A helix of this FeoA domain carries an arginine whose charged tip and long stem offer a binder both polar and greasy contacts. Leucines and a neighbouring strand make up much of the surrounding site. The target comes from Bacillota, and the binder is a nanobody, numbered sequentially rather than by an antibody scheme. None of these binders has been made or assayed; all structures and outcomes are computed.

Target: MNVAQAKVGVSYIVNKINLTGALERRLEMLGMTSGVKLEVLNKKNHGAVILKVRGTRFAVGREIAEAIEIGGNKDE

Starting nanobody: EVQLVESGGGLVQPGGSLRLSCAASGSTSSIVLKAWYRQAPGKGRELVAGIDFDDITKYADSVKGRFTISRDNAKNTLYLQMNSLRPEDTAVYYCAFSDIYLFGGYDMDYWGQGTLVTVSS

Here is the predicted structure of the unmutated complex.
């Protein structure tokens, strides 16, 4: 599943980022790498998703959210 | 990828007004942050105004009350209405878009080529 499909208020584990180049590097610098915990804080009607990774809050648009593959959480 | 083209710059007298337009093309559906920057000769590029995905706006102190940022999503266009122009507003104005928004900070992904605004008697 991906971040655009994720539930608000739930934490997941990042599996894979299906982006290349500068965008991939920016997400990696925010701490978004395979195996890292990702919290979904909010989702907006126009497709923006608000995330928290390693304590940093940021927003991404729908296409970027669709490119972030996530797994079931381990902190049930 | 996003391509941005600014227009509406020109020569104007102090106290005058201009409206800048930024036409965007390409894959804009992931854009969460839009802004206008300017660069005066011999100076660094500075933020003028920004607008996020929730229509929350931010302005440089030097332009508050005089400039208004707005957008038209149907036309894929960003605007800057500049009123009460002063000689110190003379600069090349750039439009910029970003796919990621770190709240409190602006780090922009895509830039236009700029449009010159000259405010002079």
């Amino acid at each position: 599943m991906n971040v655009a499909q994720a539930k608000v208020g739930v934490s997941y584990i990042v599996n894979k980022i299906n982006l290349t180049g500068a965008l991939e590097r920016r997400l990696e610098m925010l701490g978004m790498t395979s195996g890292v915990k990702l919290e979904v804080l909010n989702k907006k009607n126009h497709g923006a998703v608000i995330l928290k990774v390693r304590g940093t809050r940021f927003a991404v648009g729908r296409e970027i959210a669709e490119a972030i593959e996530i797994g079931g959480n381990k902190d049930e | 990828e996003v391509q941005l083209v600014e227009s509406g710059g020109g020569l104007v007298q102090p106290g005058g007004s201009l409206r800048l337009s930024c036409a965007a093309s390409g894959s804009t559906s992931s854009i969460v942050l839009k802004a206008w920057y300017r660069q005066a000769p011999g100076k660094g590029r500075e933020l003028v105004a920004g607008i996020d995905f929730d229509d929350i706006t931010k302005y440089a102190d030097s332009v508050k009350g005089r400039f208004t940022i707005s957008r038209d999503n149907a036309k894929n266009t960003l605007y800057l209405q500049m009123n009460s122009l002063r000689p110190e507003d003379t600069a090349v104005y750039y439009c910029a878009f970003s796919d990621i928004y770190l709240f409190g900070g602006y780090d922009m992904d895509y830039w236009g080529q700029g449009t010159l605004v000259t405010v002079s008697s």

Each candidate is built on, and compared with, the reference, meaning the best design so far.

## Candidate 1: V32W/I100E

Binder V32, in CDR1, rests on target V60, while I100, in CDR3, sits against target L23, R26, L27 and F58. The pair is predicted to impair binding severely, and no reliable pose emerges. A carboxylate among leucines is a plausible cause, though the bulky tryptophan may contribute.

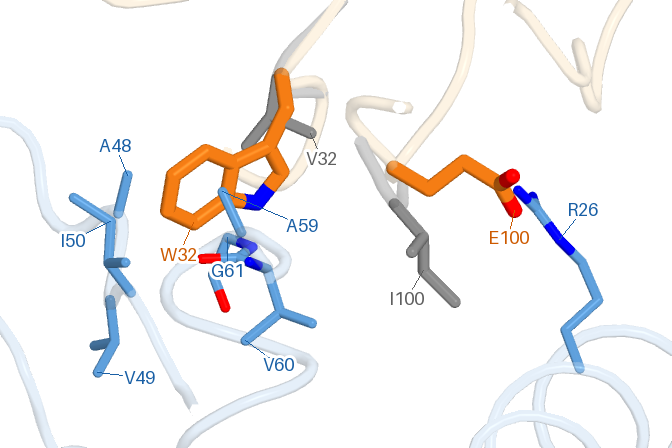
I100E and V32W overlaid on the earlier pose near target R26, A59 and V60, with old side chains gray, new ones orange and target residues blue. Each close-up shows one of several predicted models, with close polar atoms joined by dashes; the text follows the consensus of the predictions, so the two can differ.

## Candidate 2: S27H/D54Q/S98D/I100M

Besides I100, this replaces binder S27, which grazes target E63, D54, which forms a salt bridge with target K44, and S98, which hydrogen-bonds to target R26. Predicted affinity decreases sharply, leaving no dependable complex. Methionine keeps position 100 hydrophobic, but with two polar contacts also altered, the cause cannot be singled out.

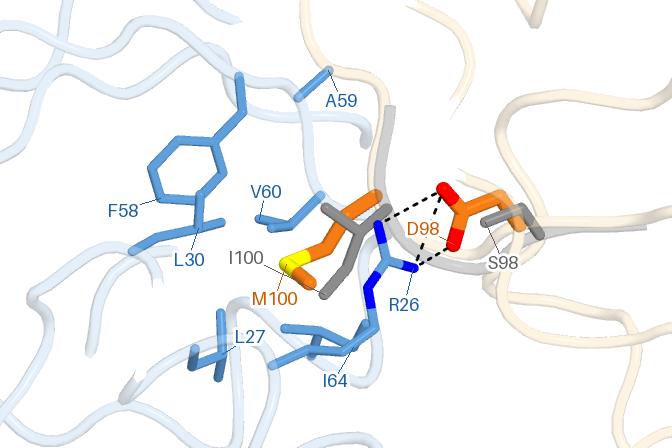
I100M and S98D beside target R26, L27 and F58.

## Candidate 3: Y101R/F103W

Binder Y101 makes a backbone hydrogen bond with target A59, and F103 covers target I50, R57, F58 and A59. The candidate ranks level with the reference, which stays. R101 keeps the bond and leans on A59, while W103 covers the same residues as before. A main-chain bond can survive very different side chains, which may explain the tolerance.

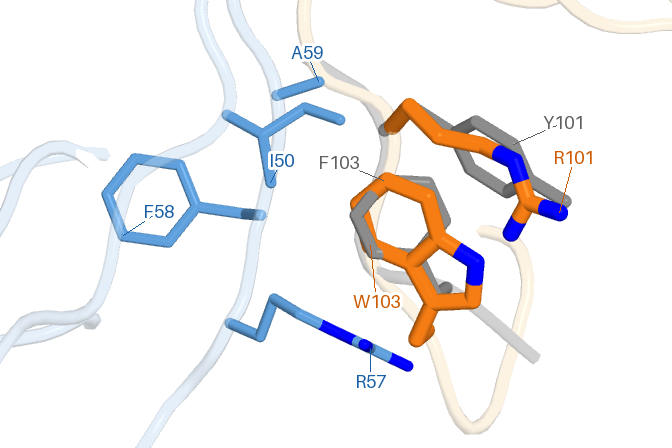
F103W and Y101R with target I50, R57, F58 and A59.

## Candidate 4: L102E/M108F

Binder L102 touches target L30 and F58; M108 has no lasting target contact. This candidate is predicted to bind more tightly and becomes the reference. E102 lies against target L30 and T56, F108 stays off the interface, and binder F103 gains a backbone hydrogen bond to target R57. Closer pairing of CDR3 with the target strand could account for the gain, though neither edit is isolated.

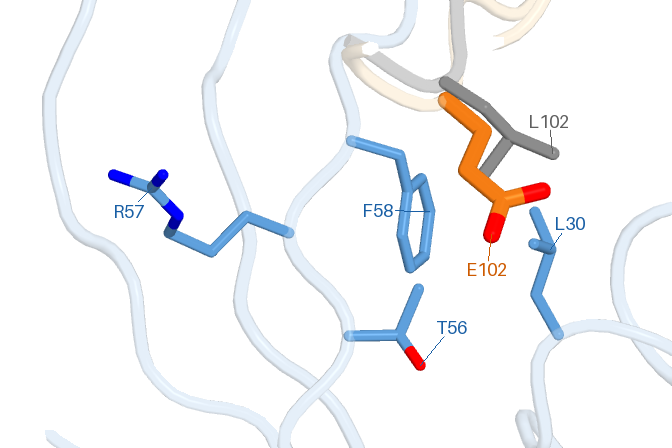
L102E among target L30, T56, R57 and F58.

## Candidate 5: D54W/I100V

Binder D54 pairs with target K44. I100 now contacts target R26 and L27, also hydrogen-bonding to R26 through its backbone. The candidate ranks far lower and has no trustworthy pose. Valine is just one carbon smaller, so either the fit is exacting or losing the salt bridge is costly.

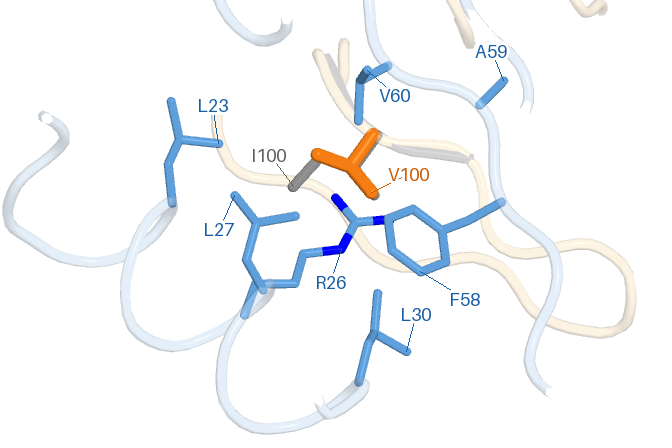
I100V near target L23, R26 and L27.

## Candidate 6: F53Y/F103I

Binder F53, in CDR2, lies across target K44, A48, I50 and A59, with a backbone hydrogen bond to H46. F103 spans target I50 and R57 to A59. Predicted affinity increases, and both edits carry forward. Y53 keeps the packing without the H46 bond, while I103 retains the backbone bond to R57 and touches only R57 and F58. Fewer contacts do not explain a gain, although β-branched isoleucine may suit a strand-like backbone.

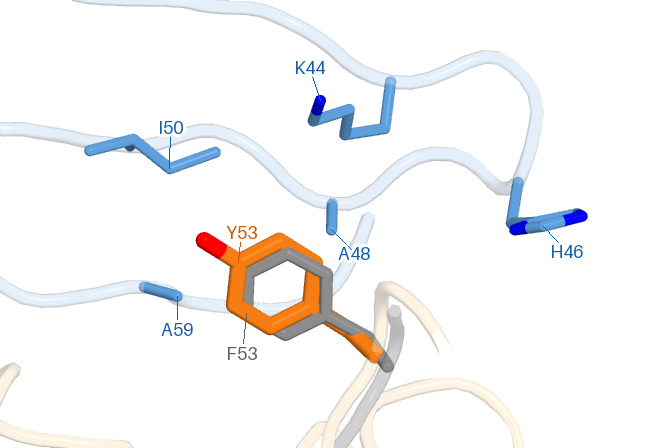
F53Y against target K44, H46, A48, I50 and A59.

## Candidate 7: I100N/I103L

One binder isoleucine sits on target R26 and L27, the other on R57 and F58. Replacing both is predicted to impair binding greatly. L103 reproduces the old contacts, whereas N100 hydrogen-bonds to R26 and moves from L27 toward V60 and I64. That points to position 100, where a polar amide probably covers the hydrophobic surface poorly.

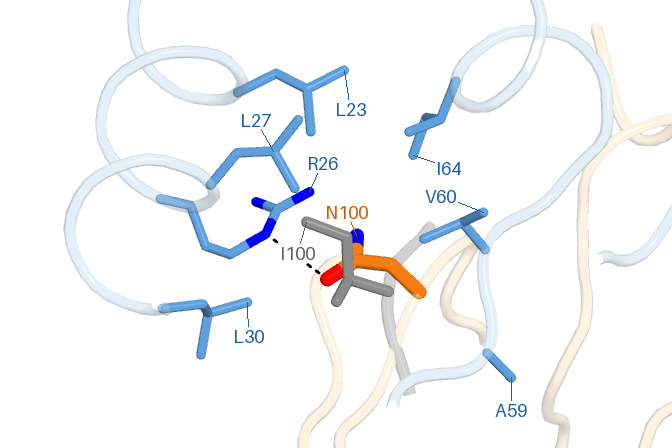
I100N with target R26, L27, V60 and I64.

## Candidate 8: S30Y/V32Y

Binder S30 touches target G61 and hydrogen-bonds to the backbone of E63 and I64; V32 meets target V60. Predicted affinity is essentially unchanged, so the reference stands. Y30 reaches target L19, L23, E63 and I64, and Y32 adds A59. Meanwhile binder Y53 trades target K44, I50 and A59 for G61, R62 and E63, so gains and losses may cancel.

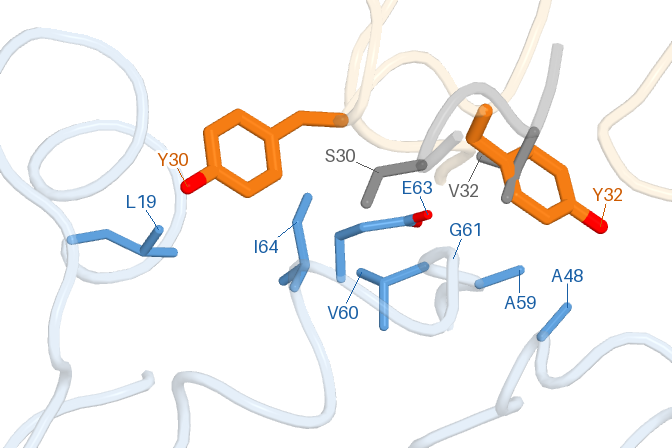
S30Y and V32Y near target L19, V60, E63 and I64.

## Candidate 9: Y101F/Y110L

Binder Y101 bonds to the backbone of target A59, and Y110 only brushes target L23. The candidate is predicted to bind more weakly. F101 preserves the bond, and L110 makes no persistent contact. Such small differences leave the decline largely unexplained.

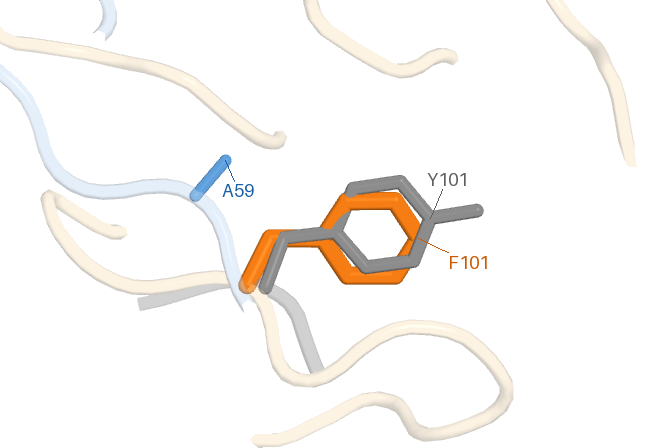
Y101F next to target A59.

## Candidate 10: S29R/D109Y

Binder S29 hydrogen-bonds to target E63, and D109 forms a salt bridge with target R26. The result ranks about even and is not adopted. R29 hardly reaches E63, while Y109 rests on target A22 and R26. Binder D99 takes over the salt bridge, which probably cushions the change. I100 loses its backbone bond to R26 but picks up target L23 and L30.

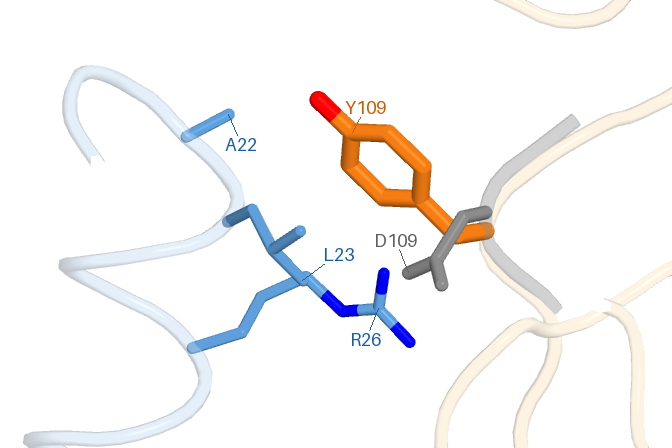
D109Y beside target A22, L23 and R26.

## Candidate 11: Y53M/D107G

Binder Y53 covers target K44, A48, I50 and A59, whereas D107 now only skims target R26. Predicted affinity decreases steeply, and the model finds no convincing pose. Methionine may be a poor substitute for a flat ring here, and glycine could also loosen CDR3.

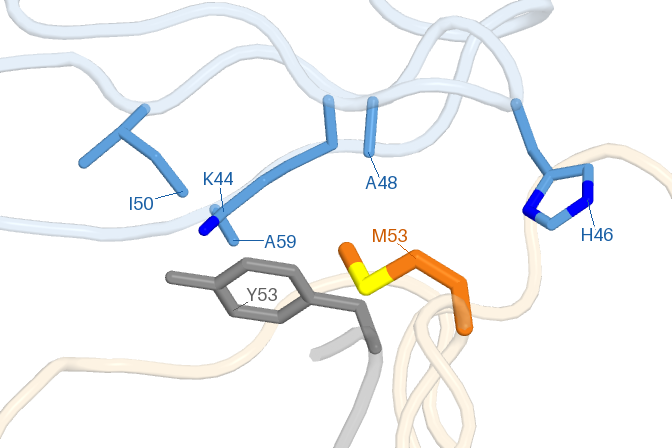
Y53M with target K44, A48, I50 and A59.

## Candidate 12: S29I/I100F/Y101L/Y110F

These binder positions contact, in order, target E63, R26 and L27, the A59 backbone and, faintly, L23. The combination ranks much lower, without a credible pose. Phenylalanine may be the wrong shape for position 100 despite being hydrophobic, but four simultaneous edits make that tentative.

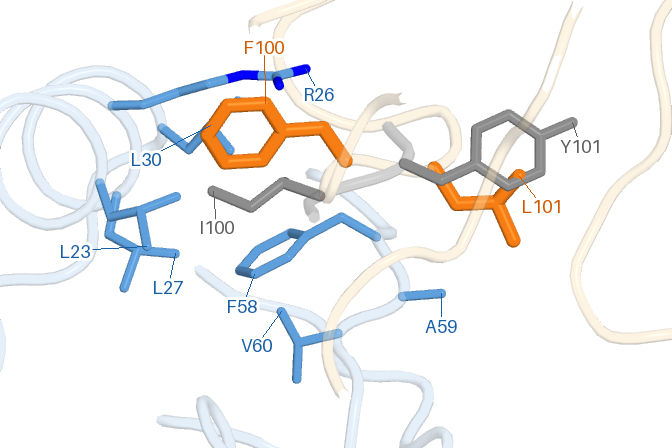
I100F and Y101L overlaid on the earlier pose near target R26, L27 and A59.

## Candidate 13: S30R/V32P/D99N/Y110F

Binder S30 contacts target G61, E63 and I64, V32 meets V60, D99 lies on L23 and I64, and Y110 grazes L23. The set is predicted to bind far more weakly. R30 turns toward target H46 and G47, close to the like charge of R62. N99 leaves L23 and bonds to the G61 backbone, P32 touches A59 and V60, and F110 settles on L23. Charge repulsion and a proline-constrained CDR1 are both possible causes.

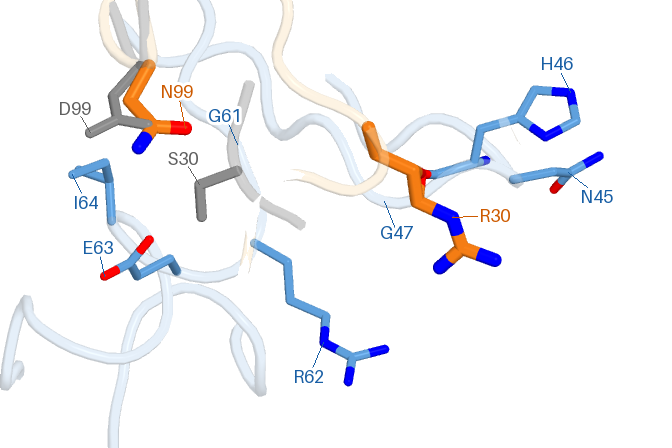
S30R and D99N near target H46, G61, R62 and I64, with the old binder overlaid on the new pose.

## Candidate 14: S29G/I103Y

Binder S29 hydrogen-bonds to target E63, while I103 packs against target R57 and F58 and bonds to the R57 backbone. Together the edits are predicted to impair binding. G29 only skims R62 and E63, and Y103 loses the backbone bond and nearly all its packing. Phenylalanine and tryptophan both fit here earlier, so lost strand pairing is a likelier reason than ring size alone.

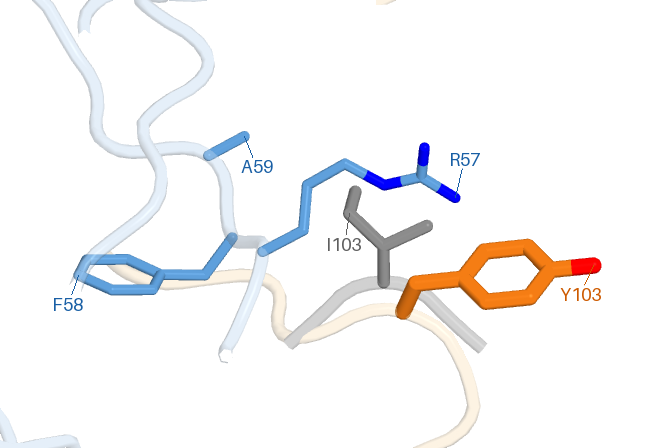
I103Y by target R57, F58 and A59.

## Candidate 15: S29M/Y53R

Binder S29 again gives up its side-chain hydroxyl, which bonds to target E63, and Y53 its ring, which lies on K44, A48, I50 and A59. The candidate ranks far lower, with no reliable pose. Arginine would bring positive charge near K44 and replace the aromatic surface, making it the likelier culprit.

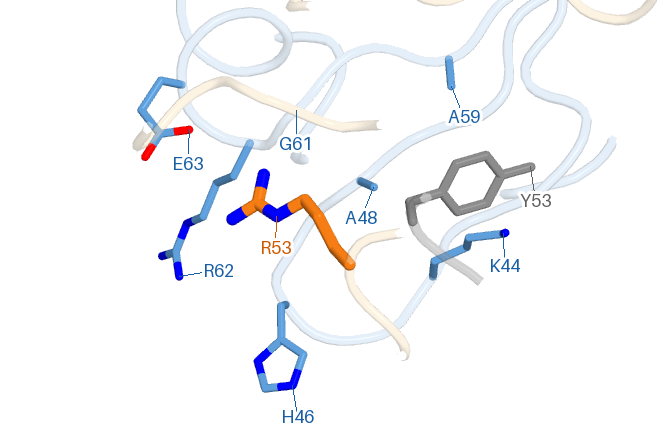
Y53R near target K44, A48, A59 and R62.

## Candidate 16: S29G/K34M/I56D/G105R

Of these four binder residues, only S29 has a steady target contact, its hydrogen bond to E63. The set is predicted to improve binding and becomes the reference. G29 lightly touches target G61 to E63, the other three remain clear of the target, and binder S30 lets go of G61. The contacts do not explain the gain; loop shape might. Since S29G also appears in candidate 14, suspicion there shifts further toward I103Y.

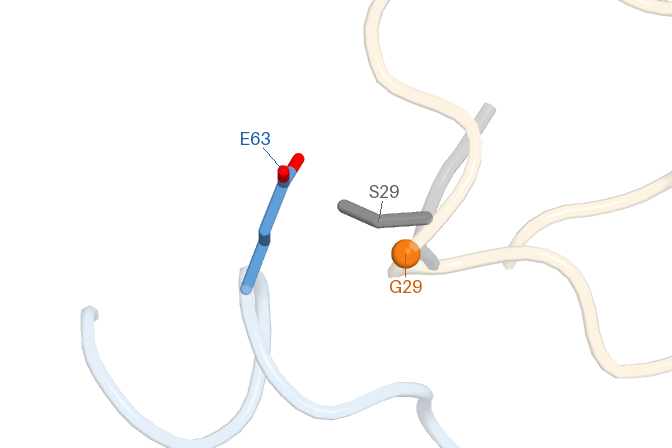
S29G beside target E63.

## Candidate 17: S30R/E102D

Binder S30 now just brushes target G61 to I64, and E102 rests on target L30 and T56. Predicted affinity decreases. R30 scarcely touches G61, D102 keeps L30 but loses T56, and binder I100 loses a contact with target I64. Aspartate may be too short, though S30R has now featured in two declines.

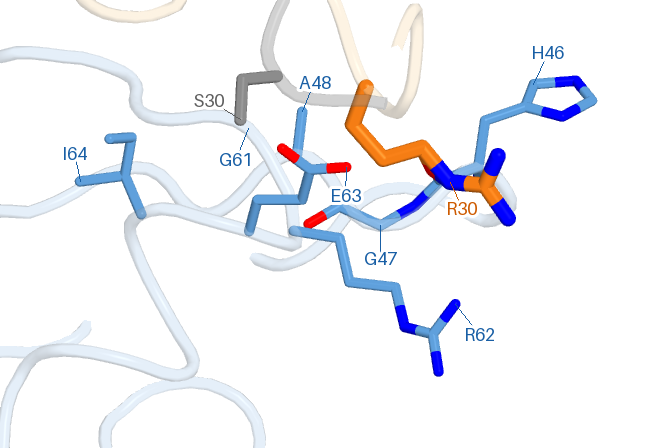
S30R near target G61, R62, E63 and I64.

## Candidate 18: G29L/S30Y/V32Y/I100D

Binder G29 and S30 skim the stretch around target R62, V32 meets V60, and I100 contacts R26, L27 and I64. The candidate is predicted to bind much more weakly and yields no dependable pose. The two tyrosines were tolerated together earlier, which suggests the charge at position 100, or perhaps L29, is responsible.

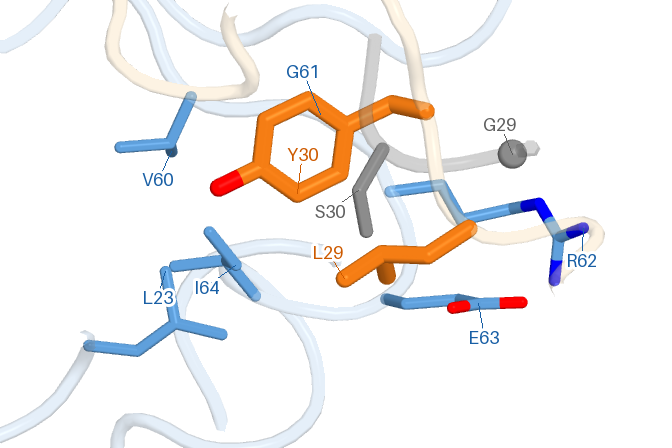
S30Y and G29L overlaid on the earlier pose near target G61, R62, E63 and I64.

## Candidate 19: D54Y/I100P

Binder D54 pairs with target K44, and I100 packs on target R26, L27 and I64, with its backbone bonded to R26. The pair is predicted to impair binding severely. The pose shifts, Y54 has no lasting contact, and P100 only grazes target F58 and A59. Proline probably disrupts both the packing and the local backbone, while tyrosine cannot replace the salt bridge.

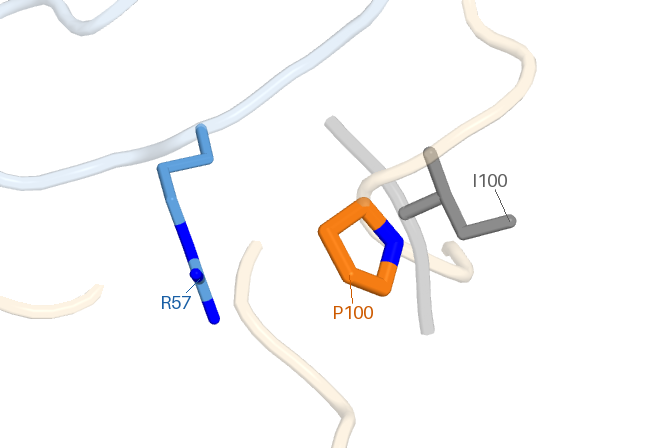
I100P near target R57, with the old binder overlaid on the new pose.

## What the predictions favor

The best design is candidate 16, which carries S29G/K34M/F53Y/I56D/L102E/F103I/G105R/M108F. It ranks far higher than the start, and its predicted interface is moderately confident.

Final nanobody: EVQLVESGGGLVQPGGSLRLSCAASGSTGSIVLMAWYRQAPGKGRELVAGIDYDDDTKYADSVKGRFTISRDNAKNTLYLQMNSLRPEDTAVYYCAFSDIYEIGRYDFDYWGQGTLVTVSS

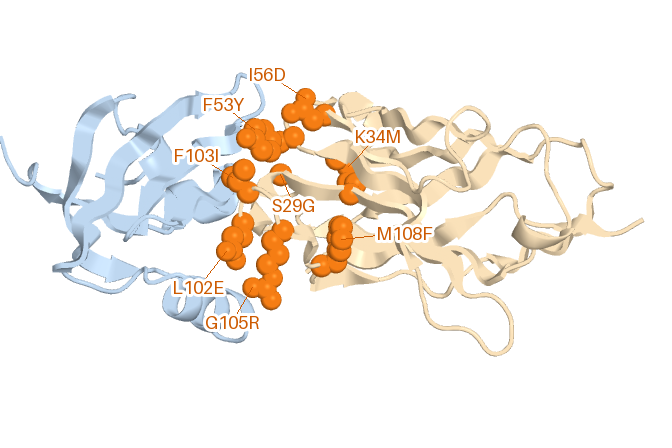
The whole final complex, with the target pale blue, the binder pale orange and side chains that differ from the start as orange spheres.

The predictions favor an interface centred on CDR3, with binder I100 against target R26, L27 and I64. Every candidate replacing this isoleucine ranks far lower, although each also carries other edits. Binder D99 packs on target L23 and I64, while S98 and D109 give target R26 a hydrogen bond and a salt bridge. D99 appears able to supply that charge instead.

Along the target strand, the models favor backbone bonds from binder 101 to A59 and from 103 to R57. The best design has tyrosine and isoleucine there, with E102 reaching target L30 and T56. In CDR2 they favor an aromatic ring at 53 and an acid at 54 facing target K44, though D54 is only ever replaced alongside I100. CDR1 seems more forgiving, with V32 on target V60 as its main contact.

The predictions argue against charged, polar or differently shaped residues at 100, methionine or arginine at 53, arginine at 30, and edits that break the backbone pairing with the target strand.